# Substitutions in a nanobody against a phosphopantetheine-binding protein

The surface this nanobody covers is mostly helical, with exposed hydrophobic side chains bordered by charged ones. It belongs to a phosphopantetheine-binding protein from Actinomycetes.

Target sequence: MALEQDDQLRALWREVLGPDADPAAGFINSGGDSFKAVLLATRVFETTGRDLDYLDVLEADGLDALRALVARTAPRG

Starting nanobody: QVQLVESGGGSVQAGGSLRLSCAASGTTSSIKMMGWFRQAPGKEREGVAALIVKYGRTYYADSVKGRFTVSLDNAKNTVYLQMNSLKPEDTALYYCAAYVYDSGYGGALELQIYWGQGTQVTVSA

Structure prediction before any mutation:
Amino acid sequence: MALEQDDQLRALWREVLGPDADPAAGFINSGGDSFKAVLLATRVFETTGRDLDYLDVLEADGLDALRALVARTAPRG
Amino acid sequence: QVQLVESGGGSVQAGGSLRLSCAASGTTSSIKMMGWFRQAPGKEREGVAALIVKYGRTYYADSVKGRFTVSLDNAKNTVYLQMNSLKPEDTALYYCAAYVYDSGYGGALELQIYWGQGTQVTVSA
């Protein structure tokens, strides 16, 4: 994964969960909910073309889990 | 700066239908997503349905798939929830939510979430 994409994913995590969100904490533990997961998935699609399942985002155990989701999801255009 | 007004709640027998409306006003051009949550007494609030404004893409909780439909009238900034085949377990206070990104200081987007006061749906056996 390119360093620029990693920076983008970190920024999106903080955009949705807040600037103080701990990237090692899970999405739900950081105050995430199903609609925040939909928003994050949408923002990831807008920046990378990868269409994540929002339920996988909701259950992500941290920013590294989000990065793994992105890495294994093929771009859709 | 966004205000949401829900309407359309009420009482209905199982198997019936209701249509909820949520009209948004204020600085509505920045709304990126609108949706519905519900909260039954003694339970946590759960997301029911959402619609991404730009793409028209919809999302549903598994418990309502095939029965509920979310839609948007962009000209009126109004989101609808059509609820068919209602069950007693659908009884809850239904909240509209609007998710808005604003540019923060320094250029970063900041998420703002606006809530309505809720509309009650009661489904009798």

All structures and outcomes here come from computational prediction, not from an assay. Numbering is sequential along each chain and follows no antibody scheme. Each candidate carries substitutions in the nanobody and is compared with the baseline, the best design so far.

## Arginine 57 to tyrosine

Arg57, in the binding loop CDR2, forms a salt bridge with target Asp51 but lies near the like-charged target Arg76. What does tyrosine do to the predicted interaction?

Result: Nothing notable, and the baseline stays. Tyr57 makes no lasting contact, while binder Lys54 gains a salt bridge with target Glu46, so gains and losses may cancel.

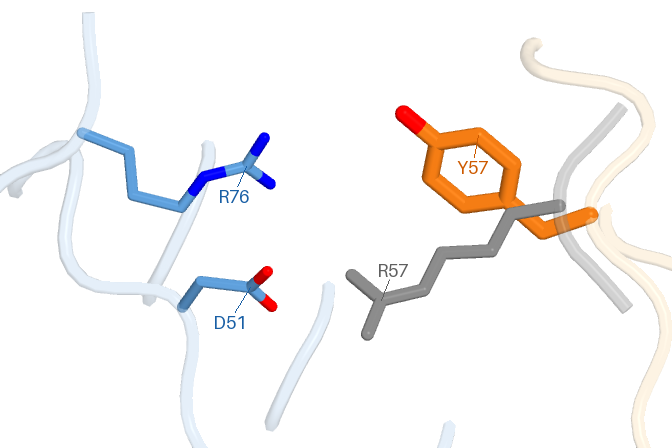
Arginine 57 to tyrosine, with the old side chain gray, the new one orange, and target Asp51 and Arg76 blue. Here and below, any dashes link polar atoms that lie close in one sampled model; a bond that most other predictions lack is treated as absent in the text.

## Arginine 57 to histidine, aspartate 102 to glutamate

Arg57 sits by target Asp51 and Arg76, while Asp102 in CDR3 has no stable contact. Does binding get worse or better with this candidate?

Result: Better, by prediction, and both substitutions enter the baseline. Neither new residue holds a contact, but binder Glu110 now meets target Pro19, and binder Leu111 gains a backbone-to-backbone hydrogen bond with target Glu15. CDR3 may settle differently, though neither substitution can be credited alone.

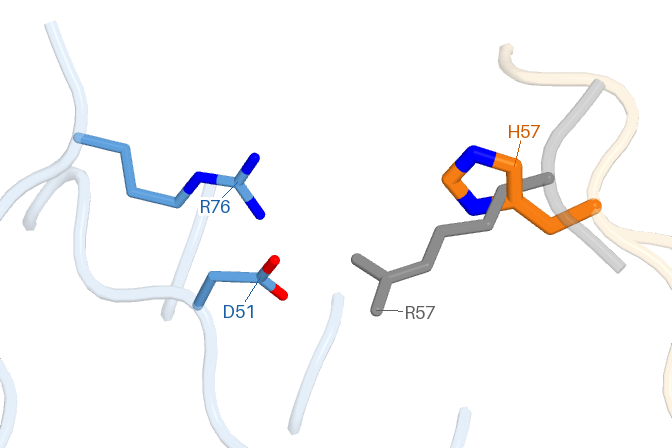
Arginine 57 to histidine, with target Asp51 and Arg76.

## Tyrosine 99 to leucine, tyrosine 101 to methionine

In CDR3, Tyr99 rests on target Leu39, and Tyr101 on target Glu15 and Arg43. Is this candidate predicted to strengthen or weaken binding?

Result: It is predicted to weaken it greatly, and no reliable binding pose emerges. Lost packing is plausible, but either substitution could be responsible.

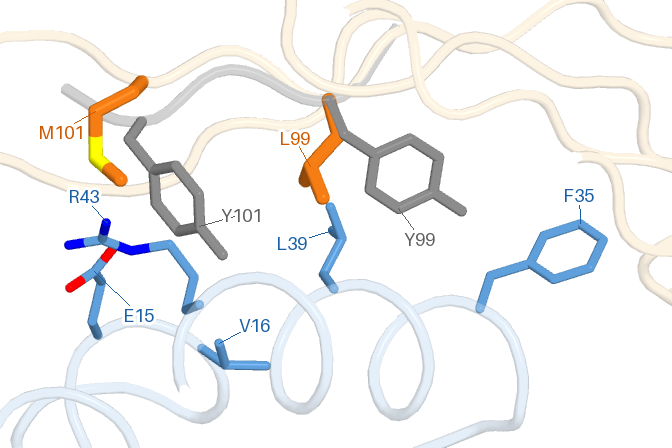
Tyrosine 99 to leucine and tyrosine 101 to methionine, overlaid on the baseline pose near target Glu15, Leu39 and Arg43.

## Serine 30 to aspartate

Ser30 in CDR1 has no lasting target contact. Should we expect aspartate to leave binding intact, or change it?

Result: Expect it to stay intact, so the baseline keeps serine. Asp30 also finds no partner, which probably makes its charge unimportant.

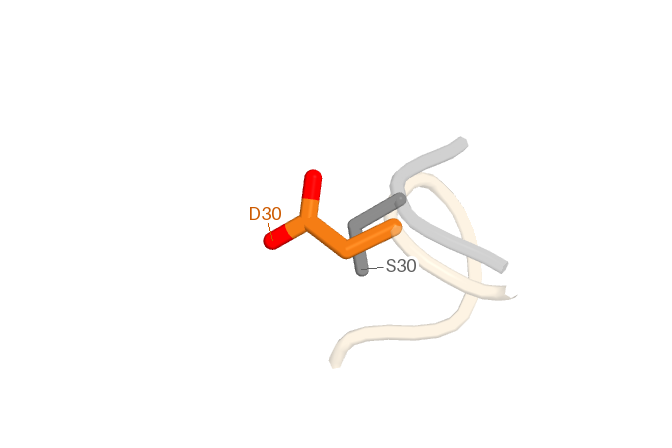
Serine 30 to aspartate, with no target residue close enough to draw.

## Alanine 50 to tyrosine, leucine 109 to isoleucine

Ala50 in CDR2 lies against target Phe35, and Leu109 in CDR3 against target Glu15. Which way does predicted affinity move?

Result: Sharply downward, leaving the pose uncertain. Tyrosine may crowd target Phe35, although isoleucine's different branching could contribute.

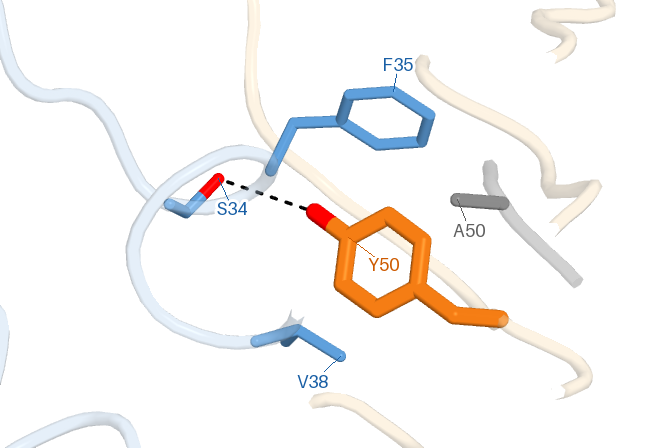
Alanine 50 to tyrosine, with target Ser34, Phe35 and Val38.

## Methionine 34 to valine, serine 103 to proline

Neither Met34 in CDR1 nor Ser103 in CDR3 consistently touches the target. What do these substitutions do to the interaction?

Result: They tighten the modelled interaction, and both are carried forward. The new residues also lack stable contacts, so contacts do not explain the gain. Valine might adjust internal packing, or proline might stiffen the loop.

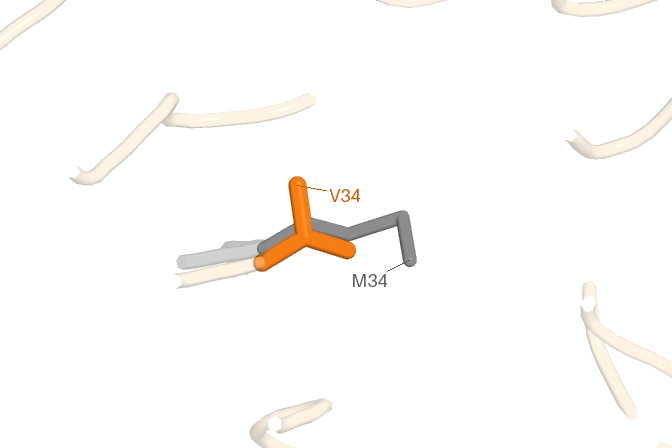
Methionine 34 to valine, with no target residue near enough to show.

## Methionine 33 to glutamate

Met33 in CDR1 nestles against target Phe35 and Leu39. Does binding get worse or better with glutamate?

Result: Much worse, by prediction, with no dependable pose. Burying a carboxylate against hydrophobic side chains probably strips it of water without supplying a partner.

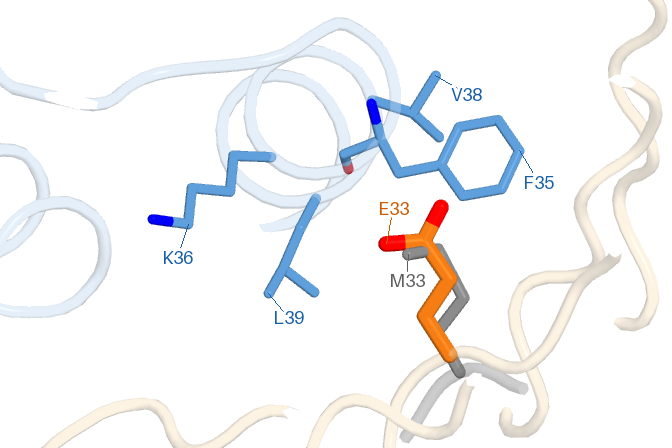
Methionine 33 to glutamate, with target Phe35, Val38 and Leu39.

## Tyrosine 55 to phenylalanine

Tyr55 in CDR2 touches target Thr42 and Glu46, hydrogen bonding to the latter. Is phenylalanine predicted to strengthen or weaken binding?

Result: It is predicted to weaken it substantially. Phe55 keeps both neighbours and adds target Phe45, but cannot make the hydrogen bond. New contacts from binder Ile52 and Tyr101 do not compensate, suggesting that the hydroxyl matters.

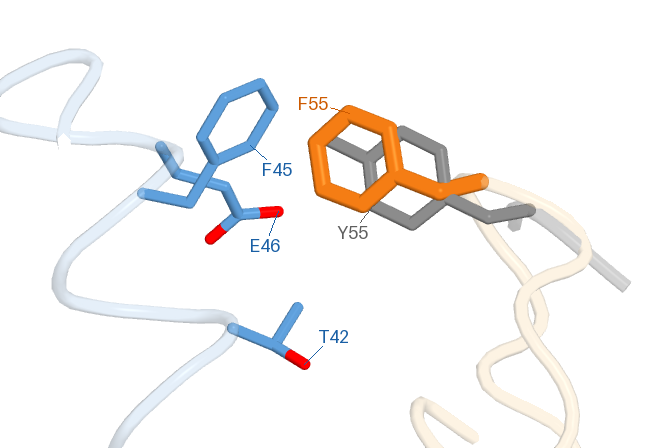
Tyrosine 55 to phenylalanine, with target Thr42, Phe45 and Glu46.

## Tyrosine 101 to leucine

Tyr101 in CDR3 leans on target Glu15 and Arg43. Should we expect leucine to preserve binding, or change it?

Result: Expect a large change for the better, and Leu101 joins the baseline. It keeps both partners, while binder Ile52 gains target Thr42 and binder Tyr99 loses target Leu39. The more compact leucine may fit better against the carbon stems of the two charged side chains.

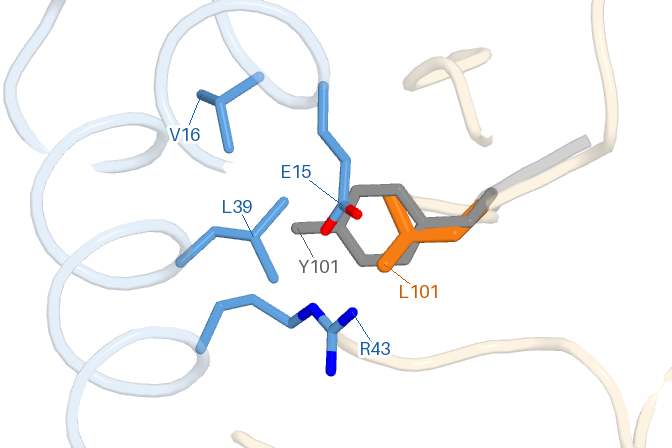
Tyrosine 101 to leucine, with target Glu15, Leu39 and Arg43.

## Tyrosine 59 to methionine, leucine 111 to tyrosine

Tyr59 in CDR2 covers target Val38 and Tyr54. Leu111 in CDR3 touches target Val16, Lys36 and Leu39, besides making its backbone bond. Which way does computed affinity move?

Result: Far downward. Met59 trades target Tyr54 for Phe35, and Tyr111 trades target Lys36 for Arg43 while keeping the bond. Binder Met33 and Ile52 each lose packing as Tyr99 regains some, suggesting a shifted, poorer fit.

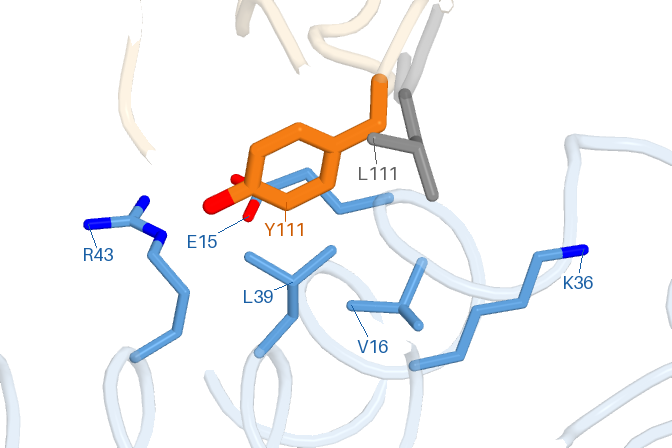
Leucine 111 to tyrosine, with target Val16, Lys36, Leu39 and Arg43.

## Isoleucine 52 to phenylalanine, leucine 109 to asparagine

Ile52 in CDR2 meets target Val38 and Thr42, and Leu109 meets target Glu15. What does this pair do to the interaction?

Result: It greatly loosens the predicted interaction. Both positions keep their partners and Phe52 adds target Leu39, but binder Tyr55 loses its hydrogen bond to target Glu46. The larger ring may displace Tyr55, though asparagine's share is unknown.

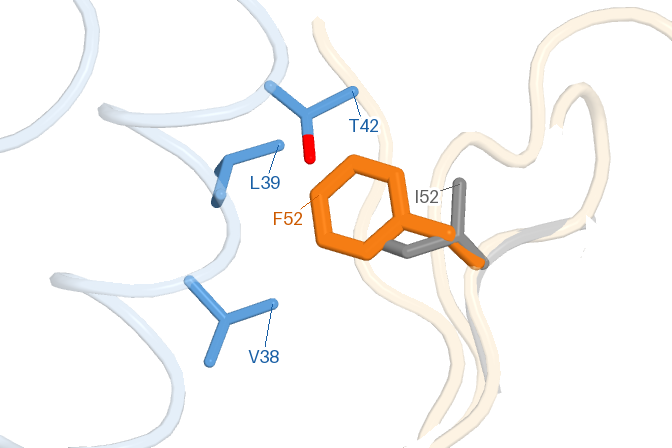
Isoleucine 52 to phenylalanine, with target Val38, Leu39 and Thr42.

## Tyrosine 59 to tryptophan, leucine 101 to serine

Tyr59 contacts target Val38 and Tyr54, and Leu101 contacts target Glu15 and Arg43. Does binding get worse or better?

Result: Predicted binding is far worse, and the nanobody cannot be placed reliably. Tryptophan may be too bulky, serine too small and polar, or both.

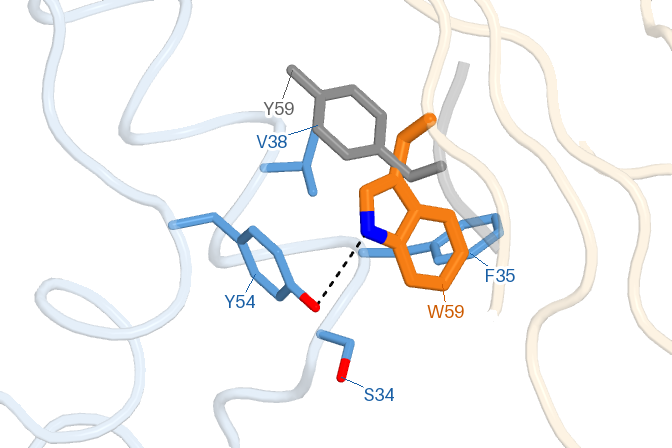
Tyrosine 59 to tryptophan, with target Phe35, Val38 and Tyr54.

## Glutamate 110 to glutamine

Glu110 in CDR3 rests on Pro19, in a target loop. Is glutamine predicted to strengthen or weaken binding?

Result: Neither; predicted binding stays about the same, and the baseline keeps glutamate. Gln110 preserves the contact, which apparently needs no negative charge.

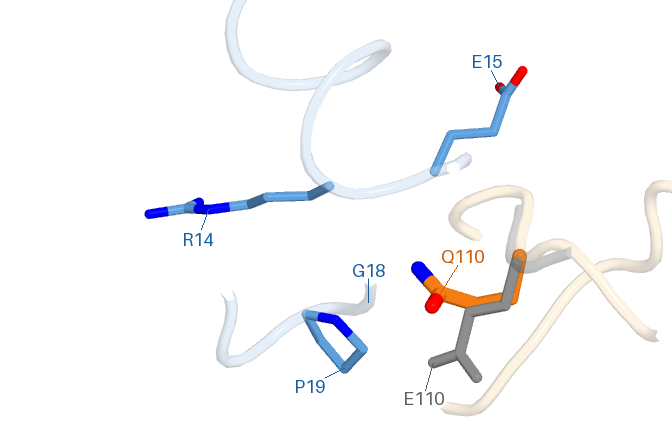
Glutamate 110 to glutamine, with target Arg14, Glu15 and Pro19.

## Leucine 101 to alanine, leucine 111 to threonine

Leu101 touches target Glu15 and Arg43, and Leu111 sits among target Val16, Lys36 and Leu39. Should we expect these substitutions to leave binding intact, or change it?

Result: Expect a large change for the worse. Ala101 only grazes target Glu15. Thr111 adds a hydrogen bond to that residue's backbone but loses target Val16 and Lys36. The lost packing probably outweighs the new bond.

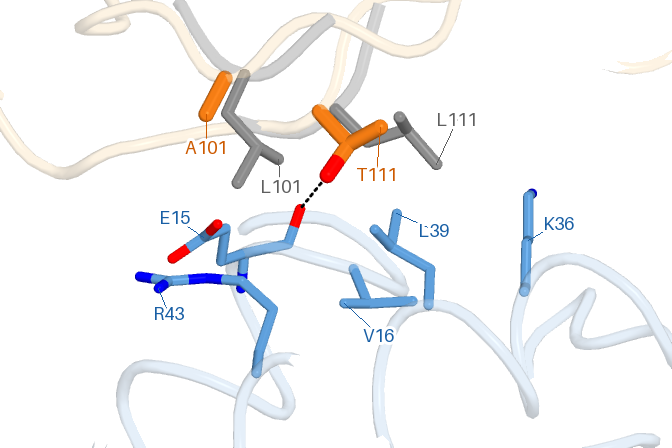
Leucine 101 to alanine and leucine 111 to threonine, with target Glu15, Val16, Lys36, Leu39 and Arg43.

## Methionine 33 to tyrosine

Met33 now lies against target Phe35 and Val38. Which way does modelled affinity move with tyrosine?

Result: Steeply downward, without a convincing pose. A rigid ring probably cannot fit where flexible methionine does.

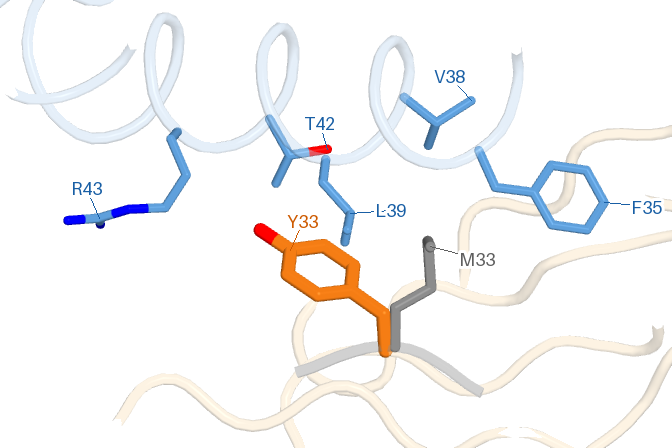
Methionine 33 to tyrosine, with target Phe35, Val38 and Leu39.

## Alanine 50 to glutamine, glutamate 110 to lysine

Ala50 adjoins target Phe35, and Glu110 adjoins target Pro19. What do these substitutions do to the interaction?

Result: They severely loosen the computed interaction, and the pose becomes unreliable. Glutamine may crowd target Phe35, though the charge reversal at binder position 110 could also hurt.

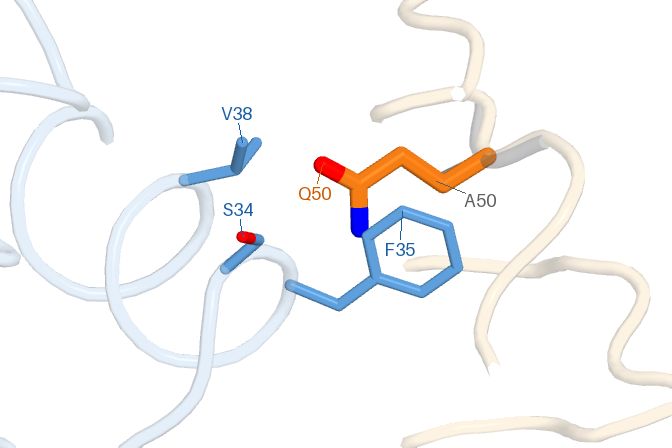
Alanine 50 to glutamine, overlaid on the baseline pose near target Ser34, Phe35 and Val38.

## Leucine 109 to alanine, leucine 111 to aspartate

Leu109 touches target Glu15, while Leu111 bonds to that residue's backbone and contacts target Val16, Lys36 and Leu39. Does binding get worse or better?

Result: Much worse in the prediction, which yields no trustworthy pose. Alanine offers less packing surface and aspartate brings charge to a largely hydrophobic spot, so both may contribute.

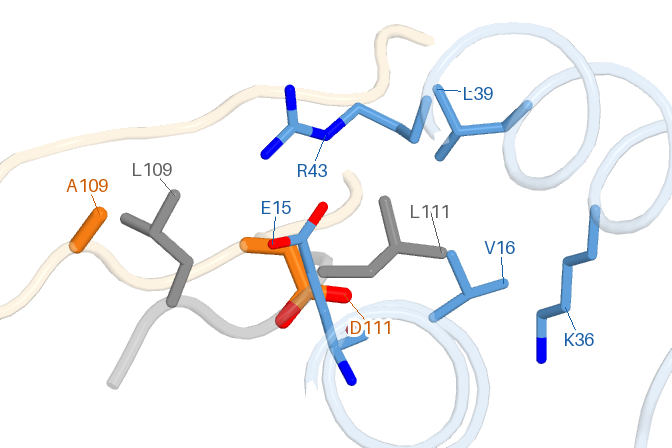
Leucine 109 to alanine and leucine 111 to aspartate, overlaid on the baseline pose near target Glu15, Val16, Lys36 and Leu39.

## Which substitutions are carried forward?

The best design combines arginine 57 to histidine, aspartate 102 to glutamate, methionine 34 to valine, serine 103 to proline and tyrosine 101 to leucine. It is predicted to bind far better than the starting nanobody, with a confidently modelled interface.

Final sequence: QVQLVESGGGSVQAGGSLRLSCAASGTTSSIKMVGWFRQAPGKEREGVAALIVKYGHTYYADSVKGRFTVSLDNAKNTVYLQMNSLKPEDTALYYCAAYVLEPGYGGALELQIYWGQGTQVTVSA

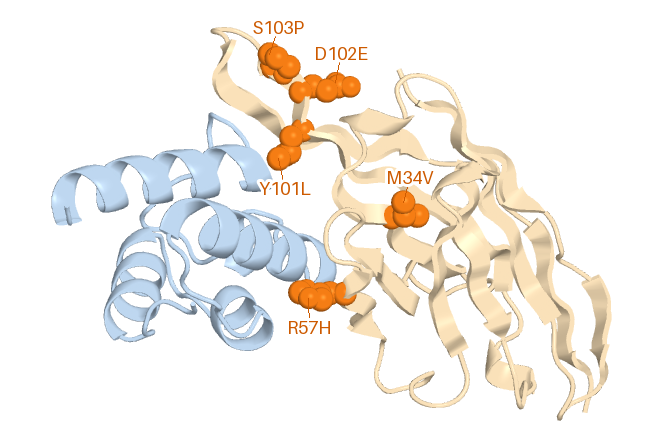
The final complex, with the target pale blue, the nanobody pale orange and the substituted side chains as orange spheres.

## What does this target want from a binder?

The predictions favor close hydrophobic packing around target Phe35 and Val38, supplied by binder Met33, Phe37, Ala50, Ile52, Tyr59 and Tyr99. Binder position 33 does better with flexible methionine than with glutamate or tyrosine. Position 55 favors tyrosine, whose hydroxyl reaches target Glu46, and position 101 favors leucine against target Glu15 and Arg43.

Paired substitutions suggest, less firmly, keeping binder position 50 small and retaining Ile52, Tyr59, Tyr99, Leu109 and Leu111, the last combining packing with a backbone hydrogen bond. Position 110 accepts glutamate or glutamine. The predictions argue against adding charge or bulk on the hydrophobic patch, shrinking the CDR3 leucines, or removing the Tyr55 hydroxyl.